# A nanobody against ubiquitinyl hydrolase 1, replacement by replacement

## The starting design

We begin with a 119-residue nanobody, modelled with all three of its CDR loops against a eukaryotic ubiquitinyl hydrolase 1, or possibly one domain of it. Every structure and binding effect here is computed, and would need experiments to confirm it.

The target sequence: MPQFQILDIQSRFSQGILTNETKCLRRETVTARDETFLDLSLDIEQNSSITSCLKNFSSTETLNAEDKFFCDKCCSLQEAQKRMKIKKPPQILVIHLKRFKYIEQLGRYKKLSYRVVFPLELKLSNTVEDADAEYSLFAVVVHVGSGPNHGHYVSLVKNHNHWLFFDDENVEMIDESAVQTFFGSA

The starting nanobody: QVQLVESGGGLVQAGGSLRLSCAASGSIISVLYMGWYRQAPGKQRELVATILNDGALNYADSVKGRFTISRDNAKNTVYLQMNSLKPEDTAVYYCRHYLWDDPGLQQYWGQGTQVTVSS

Folding the sequences together gives this model.
């Protein structure tokens, strides 16, 4: 049974490429390691936006002191700068907000019910040079409830010029302005 | 935290009318979705009517033209006007809201109110 072929075909349609760039601060050489991804998992903060979450995902980190980078060209530990960028934007960008955080004192996961604003149109700013990508929001899956082991999922899907609200087998039309209220409130 | 309280149920003869109310109390930031569901003995809970925050309405086919959902945003209350009641409408009626409150985006159910339609 060619199950491998089905999975391989599906992964190639949704796949993007991230690059982890490391710049040695002595020689200023850049080394990069590419990774494939199916979704972007973003850390979130209260009262933030997808744009700010993406900026934080690609923020520059300085490696110094105890965290120095071994530079092959220098043959020694050096100070460096590290950041993640999107090298190949996928055809369909899937963004996953990391709402479930493990709390050691509780011995279980807790949902971060932070309000995160989505734009209806997104232009990526964390890409490698020469890789322009703009996306229009067309689907959102929303978890309603307090934790990962309970709650309820609904979805909002754009069909042509209308939005549809899905709640199990129930389907309703919803105005675009109301869709944005599911990401956070005023 | 938020509590939903239904009222207005009771016993009515076929062809009669009832008006259900569901009042939400507590620290509510915004309401996204208000709805009525019902569960008859031996059946699964089913959607009756919903109203979204943009005013969009949805009705189950079995109640279209007979039931009307409405809301009073100032009171955080949703209503179900039930006309031309049939014995098949006999059920416990529940309200359900999706809303933002202090913990975040939550769903809440009311305790239910019995509607009985005699033939």
């Amino acid at each position: 049974m060619p199950q491998f072929q089905i999975l391989d075909i599906q992964s190639r349609f949704s796949q993007g490429i991230l690059t982890n760039e490391t710049k040695c601060l002595r020689r200023e050489t850049v080394t990069a390691r590419d990774e494939t991804f199916l979704d972007l998992s973003l850390d979130i903060e209260q009262n933030s936006s997808i744009t700010s979450c993406l900026k934080n995902f690609s923020s520059t980190e300085t490696l110094n002191a105890e965290d120095k980078f071994f530079c092959d060209k220098c043959c020694s530990l050096q100070e460096a700068q590290k950041r993640m960028k999107i090298k190949k934007p996928p055809q369909i960008l899937v963004i996953h907000l990391k709402r479930f955080k493990y709390i050691e004192q509780l011995g279980r996961y807790k949902k971060l019910s932070y309000r995160v604003v989505f734009p209806l149109e997104l232009k990526l700013s964390n890409t490698v040079e020469d890789a322009d990508a703009e996306y229009s929001l067309f689907a959102v899956v929303v978890h309603v409830g307090s934790g990962p082991n309970h709650g309820h999922y609904v979805s909002l899907v754009k069909n042509h010029n209308h939005w549809l609200f899905f709640d199990d087998e129930n389907v309703e039309m919803i105005d675009e302005s109301a869709v944005q209220t599911f990401f956070g409130s005023a | 935290q938020v509590q939903l309280v239904e009222s207005g149920g009771g016993l009515v003869q076929a062809g009669g009318s009832l008006r259900l109310s569901c009042a939400a109390s507590g620290s509510i930031i915004s309401v996204l979705y208000m709805g009525w569901y019902r569960q008859a003995p031996g059946k699964q809970r089913e959607l009756v009517a919903t109203i979204l925050n943009d005013g969009a309405l949805n009705y189950a086919d079995s109640v279209k033209g007979r039931f009307t959902i409405s809301r009073d945003n100032a009171k955080n209350t949703v209503y179900l006007q039930m006309n031309s009641l049939k014995p098949e409408d006999t059920a416990v009626y529940y309200c359900r809201h999706y809303l933002w409150d202090d913990p975040g985006l939550q769903q809440y159910w009311g305790q239910g109110t019995q509607v009985t339609v005699s033939s």

Numbering runs sequentially along each chain, rather than following an antibody scheme.

In the binder's CDR1, Leu32 rests on the target's helical Thr181 and Phe182, and Tyr33 on its Phe165. In CDR2, Leu52 covers the target's Phe165, Glu172 and Ile174. From CDR3, Arg96 and Tyr98 converge on the target's Asp167, Trp100 reaches the end of the helix, and Leu105 through Gln107 lie along the target's Val144 and Gly145.

In each round, a script edits the best design so far, which we call the baseline.

## Round 1: A56T

Grafting A56T onto the baseline loosens its predicted grip. The binder's Ala56 only grazes the target's Glu172 and Met173, and with threonine the model finds no convincing pose. A branched side chain may fit poorly here, though such slight contacts explain little. We keep alanine.

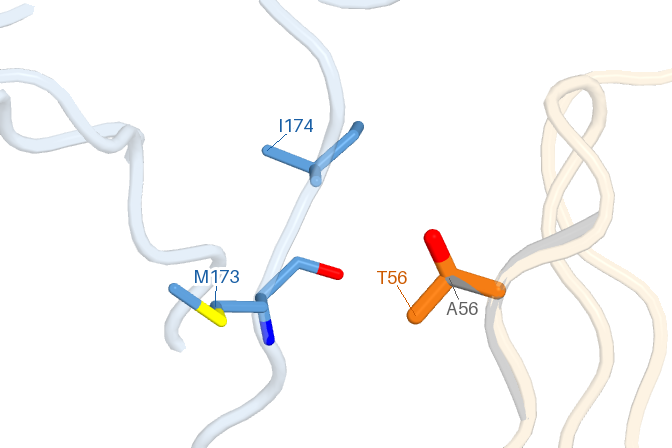
A56T is overlaid on the earlier design's pose near the target's Met173 and Ile174, with the old side chain gray, the new one orange and target residues blue. Each close-up shows one of several predicted models, with close polar atoms joined by dashes; only those that persist from model to model count as bonds in the text.

## Round 2: Y33F, N53Y and W100Y

With Y33F, N53Y and W100Y in place, the binder appears to underperform the baseline. Its Tyr33 packs on the target's Phe165, Asn53 brushes the target's Thr181, and Trp100 hydrogen-bonds to that threonine's backbone while lying against the target's Arg115, Phe183 and Gly184. The variant cannot be placed reliably, and we cannot single out a cause. None is kept.

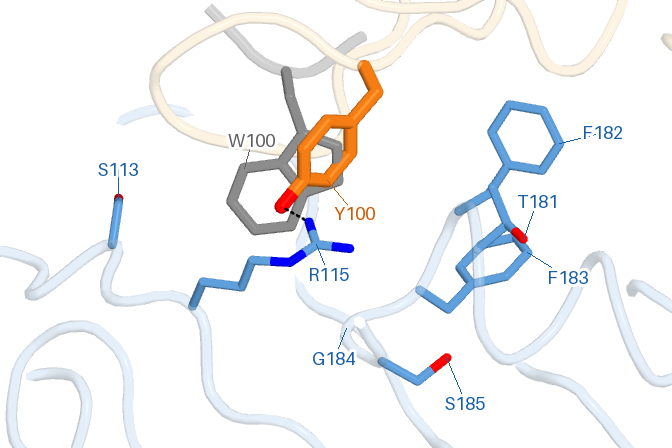
W100Y is shown with the target's Ser113, Arg115 and Thr181 through Ser185.

## Round 3: Y33I

Now consider Y33I alone: predicted binding worsens. The binder gives up an aromatic ring against the target's Phe165, and its pose becomes uncertain. Isoleucine is hydrophobic too, so reach, flatness or the hydroxyl may be what matters. Tyrosine stays.

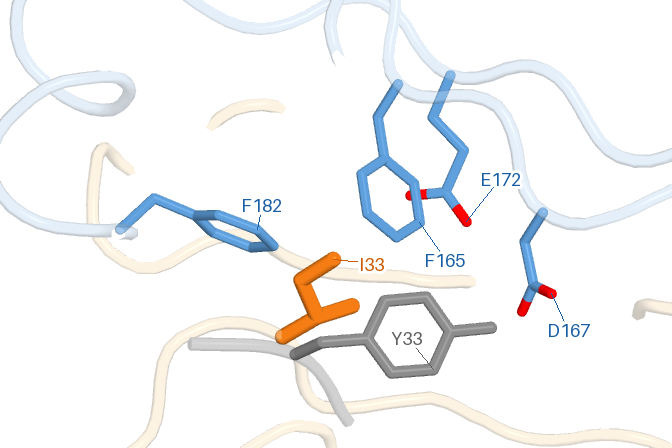
Y33I is shown with the target's Phe165, Asp167, Glu172 and Phe182.

## Round 4: S30N and R96S

Adding S30N and R96S weakens the modelled hold. The binder's Ser30 hardly reaches the target's Ser185, whereas Arg96 forms a salt bridge with the target's Asp167. No dependable pose emerges. Serine has neither arginine's charge nor its length, making that loss the likelier cause, although the pair is not separated. We drop both.

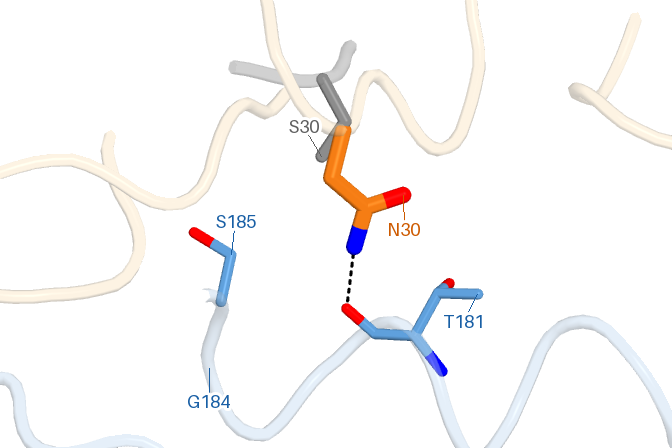
S30N is shown with the target's Thr181, Gly184 and Ser185.

## Round 5: S30P, L52S and L105V

Carrying S30P, L52S and L105V, the binder is expected to fall short of the baseline. Its Ser30 is peripheral, but Leu52 covers the target's Phe165 and Ile174, and Leu105 sits on the target's Val144. Shrinking both leucines plausibly exposes hydrophobic surface, and proline may constrain CDR1. With no trustworthy pose, this remains inference. The baseline stands.

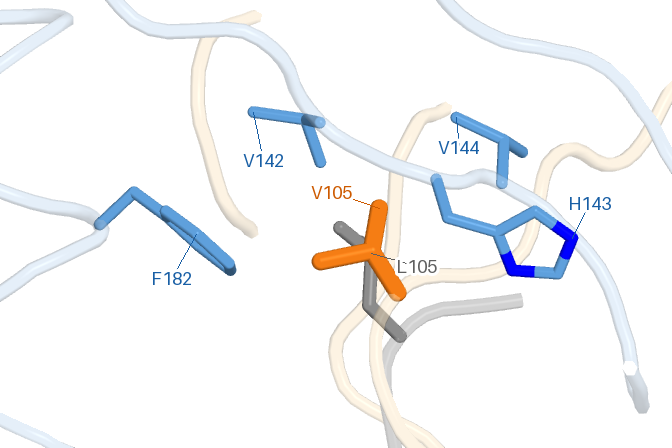
L105V is shown with the target's Val142, His143, Val144 and Phe182.

## Round 6: N53H

For N53H, the prediction is that binding worsens. The binder's Asn53 makes only glancing contact with the target's Thr181, and the histidine variant has no settled placement. The contacts do not tell us why. Asparagine remains.

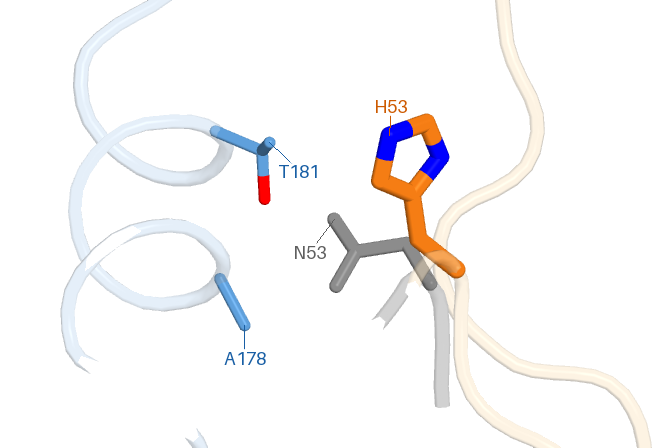
N53H is shown with the target's Ala178 and Thr181.

## Round 7: S30N and L52W

Grafting on S30N and L52W improves the predicted grip. The binder's Trp52 retains leucine's contacts with the target's Phe165 and Ile174, extends to Phe182, and hydrogen-bonds to Glu172. An indole suits such a spot, offering a broad nonpolar face and an NH donor. The binder's Asn30 merely skims the target's Thr181, so tryptophan is the likelier contributor, though it is not tested alone.

The neighbors adjust. The binder's Gln107 gains the target's His152, while its Leu32, Tyr33 and Trp100 lose packing on the target's Thr181, Phe165 and Gly184, respectively. Both replacements enter the baseline.

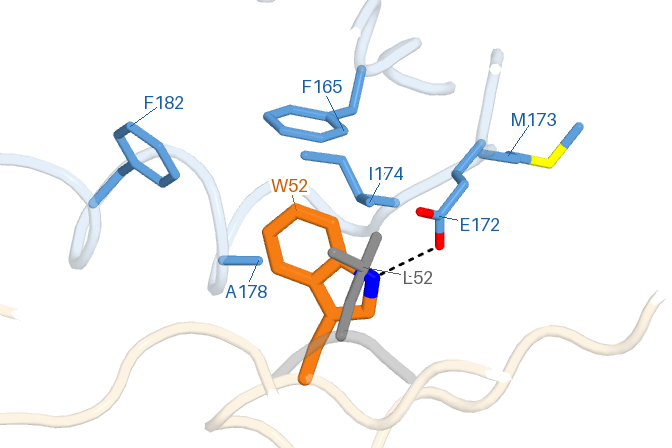
L52W is shown with the target's Phe165, Glu172, Met173, Ile174, Ala178 and Phe182.

## Round 8: Q106N

With Q106N in place, the binder appears to do far worse than the baseline. Its Gln106 lies against the target's Gly145. Asparagine offers the same amide one methylene shorter, yet yields no credible pose. Reach or loop shape may matter, but that contact hardly explains so large an effect. We retain glutamine.

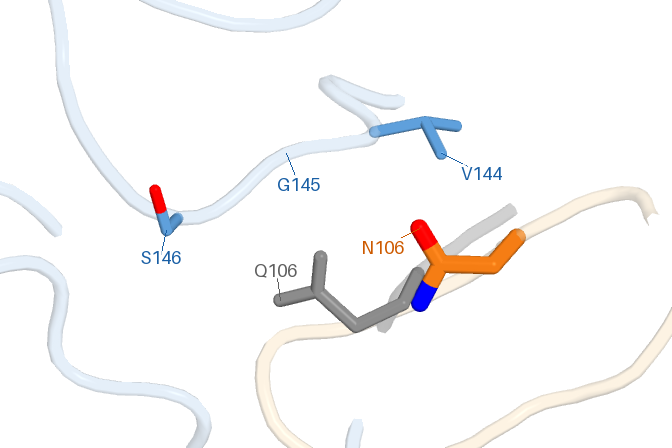
Q106N is shown with the target's Val144, Gly145 and Ser146.

## Round 9: Y98T and Q106F

Turning to Y98T and Q106F, computed binding worsens sharply. The binder's Tyr98 packs among the target's Val144, His152, Val154 and Phe165, and hydrogen-bonds to His152 and Asp167. Threonine is probably too short to do both jobs. But the binder's Gln106, against the target's Gly145, is already known to be sensitive, and the uncertain pose leaves the blame unassigned. Neither is kept.

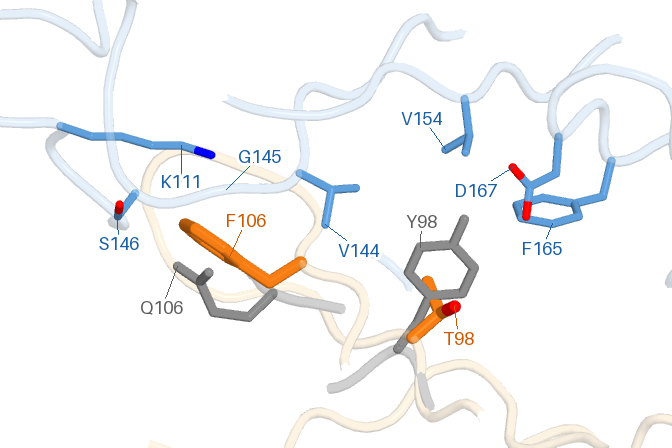
Y98T and Q106F are overlaid on the earlier design's pose, with the target's Lys111, Val144, Gly145, Ser146, Val154, Phe165 and Asp167.

## Round 10: L32I

Introducing L32I tightens the modelled grip. The binder's Leu32 now packs only on the target's Phe182, while isoleucine covers Thr181 as well. Alongside this, the binder's Trp52 picks up the target's Ala178, and Trp100 gains a hydrogen bond to the target's Thr181 backbone. The same nonpolar volume, differently shaped, seems to seat better on the helix. Ile32 joins the baseline.

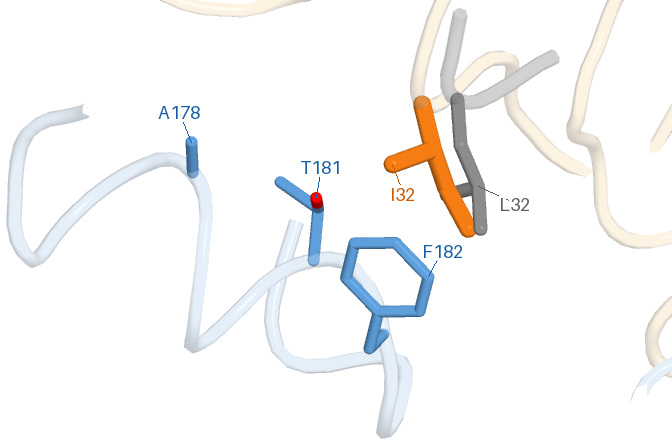
L32I is shown with the target's Ala178, Thr181 and Phe182.

## Round 11: Q107E

With Q107E, the binder appears roughly to match the baseline. Glutamate stays on the target's Val144 and trades packing on His152 for a hydrogen bond to it. The binder's Pro103 and Leu105 gain packing, but Tyr98 loses some, and Pro103 loses its backbone bond to the target's Ser113. These shifts may cancel. Glutamine stays.

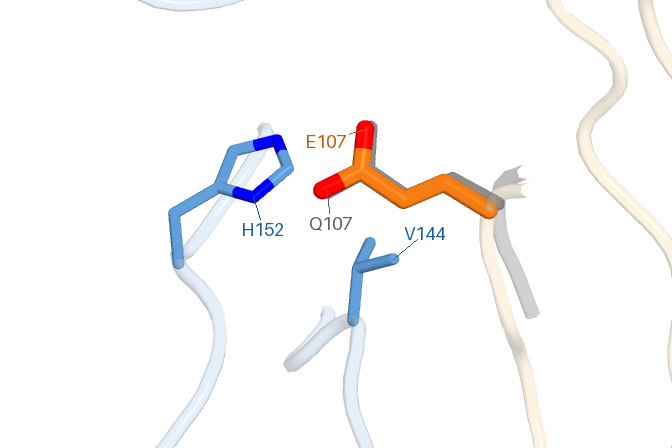
Q107E is shown with the target's Val144 and His152.

## Round 12: N30L, Y33I and G104A

Next come N30L, Y33I and G104A: predicted binding falls steeply. The binder's Asn30 has no persistent contact, Tyr33 only brushes the target's Phe165 and Glu172, and Gly104 grazes its Ser113. The variant has no reliable pose, and these faint contacts do not explain the drop. Y33I is unfavorable alone in round 3, and losing glycine could also strain CDR3. We discard all three.

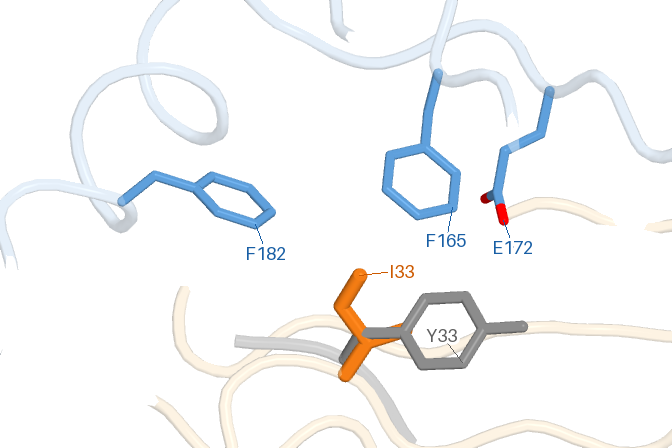
Y33I is shown with the target's Phe165, Glu172 and Phe182.

## Round 13: D54S

Grafting D54S onto the baseline leaves its predicted grip about the same. The binder's Asp54 sits near the target's Asp175, like charge against like. Serine removes that repulsion and hydrogen-bonds to Asp175, but gives up a bond to the target's Ser177, perhaps an even trade. The binder's Leu105 also reaches the target's Phe182. The baseline is unchanged.

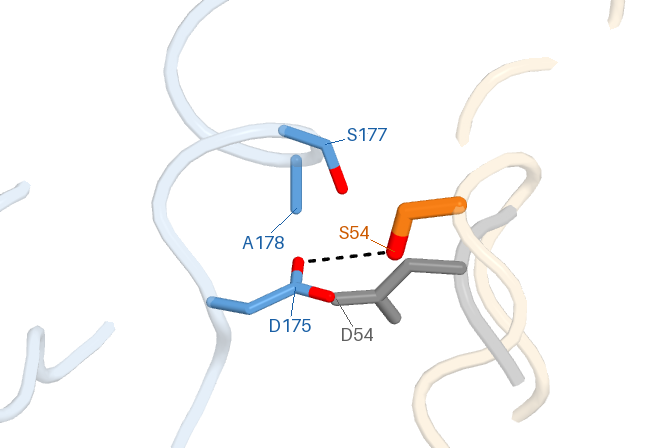
D54S is shown with the target's Asp175, Ser177 and Ala178.

## Round 14: D54S, W100Y and P103D

With D54S, W100Y and P103D together, the binder is predicted to outbind the baseline. Its Ser54 again bonds to the target's Asp175. Where Trp100 packs on the target's Phe182 and Phe183, Tyr100 lies on Gly184 and Ser185, hydrogen-bonding to the backbones of both Thr181 and Gly184. A hydroxyl may suit the exposed backbone at this helix end.

The binder's Asp103 makes only light contacts and lacks proline's backbone bond to the target's Ser113. Its Leu105 gains the target's Phe182, while Tyr98 loses packing on the target's Asp167. D54S alone is neutral, and W100Y belongs to a weaker combination in round 2, so credit goes to the set. All three carry forward.

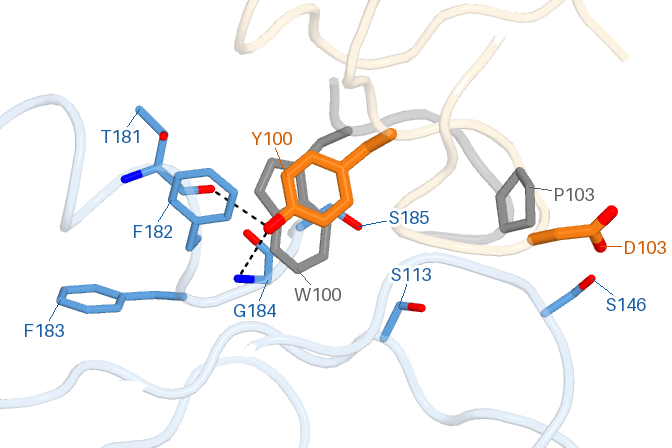
W100Y and P103D are shown with the target's Ser113, Ser146 and Thr181 through Ser185.

## Round 15: W52F and D103G

As for W52F and D103G, computed binding holds about level. The binder's Phe52 covers the same target residues as tryptophan, Phe165, Ile174, Ala178 and Phe182, but cannot hydrogen-bond to Glu172. The binder's Asn58 also loses its bond to that glutamate, while Tyr33 gains packing and Gly103 stays peripheral. Aromatic coverage may matter more than the indole's hydrogen bond. We keep the baseline.

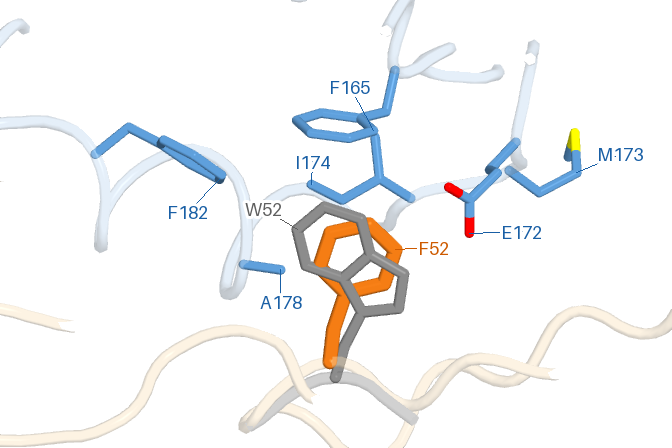
W52F is shown with the target's Phe165, Glu172, Met173, Ile174, Ala178 and Phe182.

## Round 16: I32M, Y100L and G104V

Adding I32M, Y100L and G104V greatly loosens the modelled grip. The binder's Met32 keeps the target's Phe182 but loses Thr181. Its Leu100 cannot reproduce tyrosine's hydrogen bonds and only grazes the target's Arg115. Its Val104 adds little contact, and Ser54 loses its bond to the target's Asp175. Weaker anchoring along the helix is a plausible cause. None is adopted.

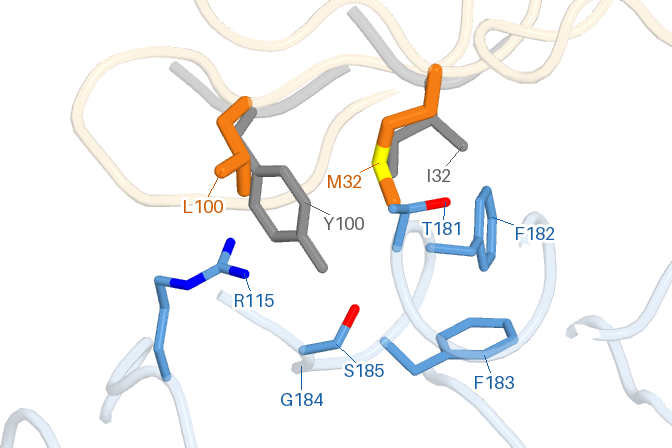
Y100L and I32M are shown with the target's Arg115 and Thr181 through Ser185.

## Round 17: I32T, Y100M and L105F

With I32T, Y100M and L105F in place, the binder appears to trail the baseline. Its Thr32, branched like isoleucine but smaller and polar, loses the target's Thr181, and Met100 finds no lasting contact. Its Phe105 preserves leucine's contacts and adds the target's Val142, while Asp103 gains a backbone bond to the target's Ser113. Those gains apparently fail to offset the losses at the helix. The baseline stands.

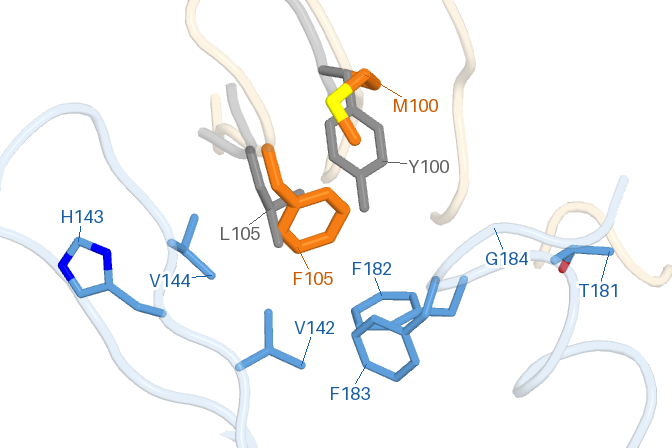
L105F and Y100M are shown with the target's Val142, His143, Val144 and Thr181 through Gly184.

## What this target asks of a binder

The best design comes from round 14 and carries S30N, L32I, L52W, D54S, W100Y and P103D. Its predicted binding is far better than the start's, with moderate confidence in the interface.

The final sequence: QVQLVESGGGLVQAGGSLRLSCAASGSIINVIYMGWYRQAPGKQRELVATIWNSGALNYADSVKGRFTISRDNAKNTVYLQMNSLKPEDTAVYYCRHYLYDDDGLQQYWGQGTQVTVSS

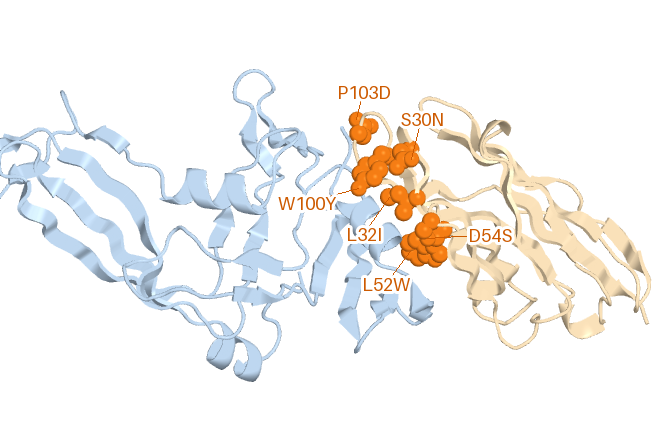
The whole final complex is shown, with the target pale blue, the binder pale orange and side chains that differ from the start as orange spheres.

The predictions favor an aromatic ring at binder position 52, covering the target's Phe165, Ile174, Ala178 and Phe182, and isoleucine at 32 against the target's Thr181 and Phe182. At binder position 100, they favor a ring that can donate hydrogen bonds to the target's backbone around Thr181, with tyrosine in the best combination.

The target's acidic residues have polar partners throughout the final model. Its Asp167 meets the binder's Arg96 and Tyr98, its Glu172 bonds with the binder's Tyr33, Thr50, Trp52 and Asn58, and its Asp175 bonds with the binder's Ser54. Along the target's Val144 and Gly145, the predictions favor keeping the binder's hydrophobic Leu105, with its backbone hydrogen bond, and the full-length Gln106. Binder position 107 accepts glutamine or glutamate.

Taken singly, Y33I, N53H, A56T and especially Q106N are predicted to hurt, so even a lightly contacting position is not necessarily free to change. More tentatively, because the evidence comes from combinations, the predictions argue against small side chains at binder positions 52, 96 and 98, aliphatic ones at 100, and replacing Gly104.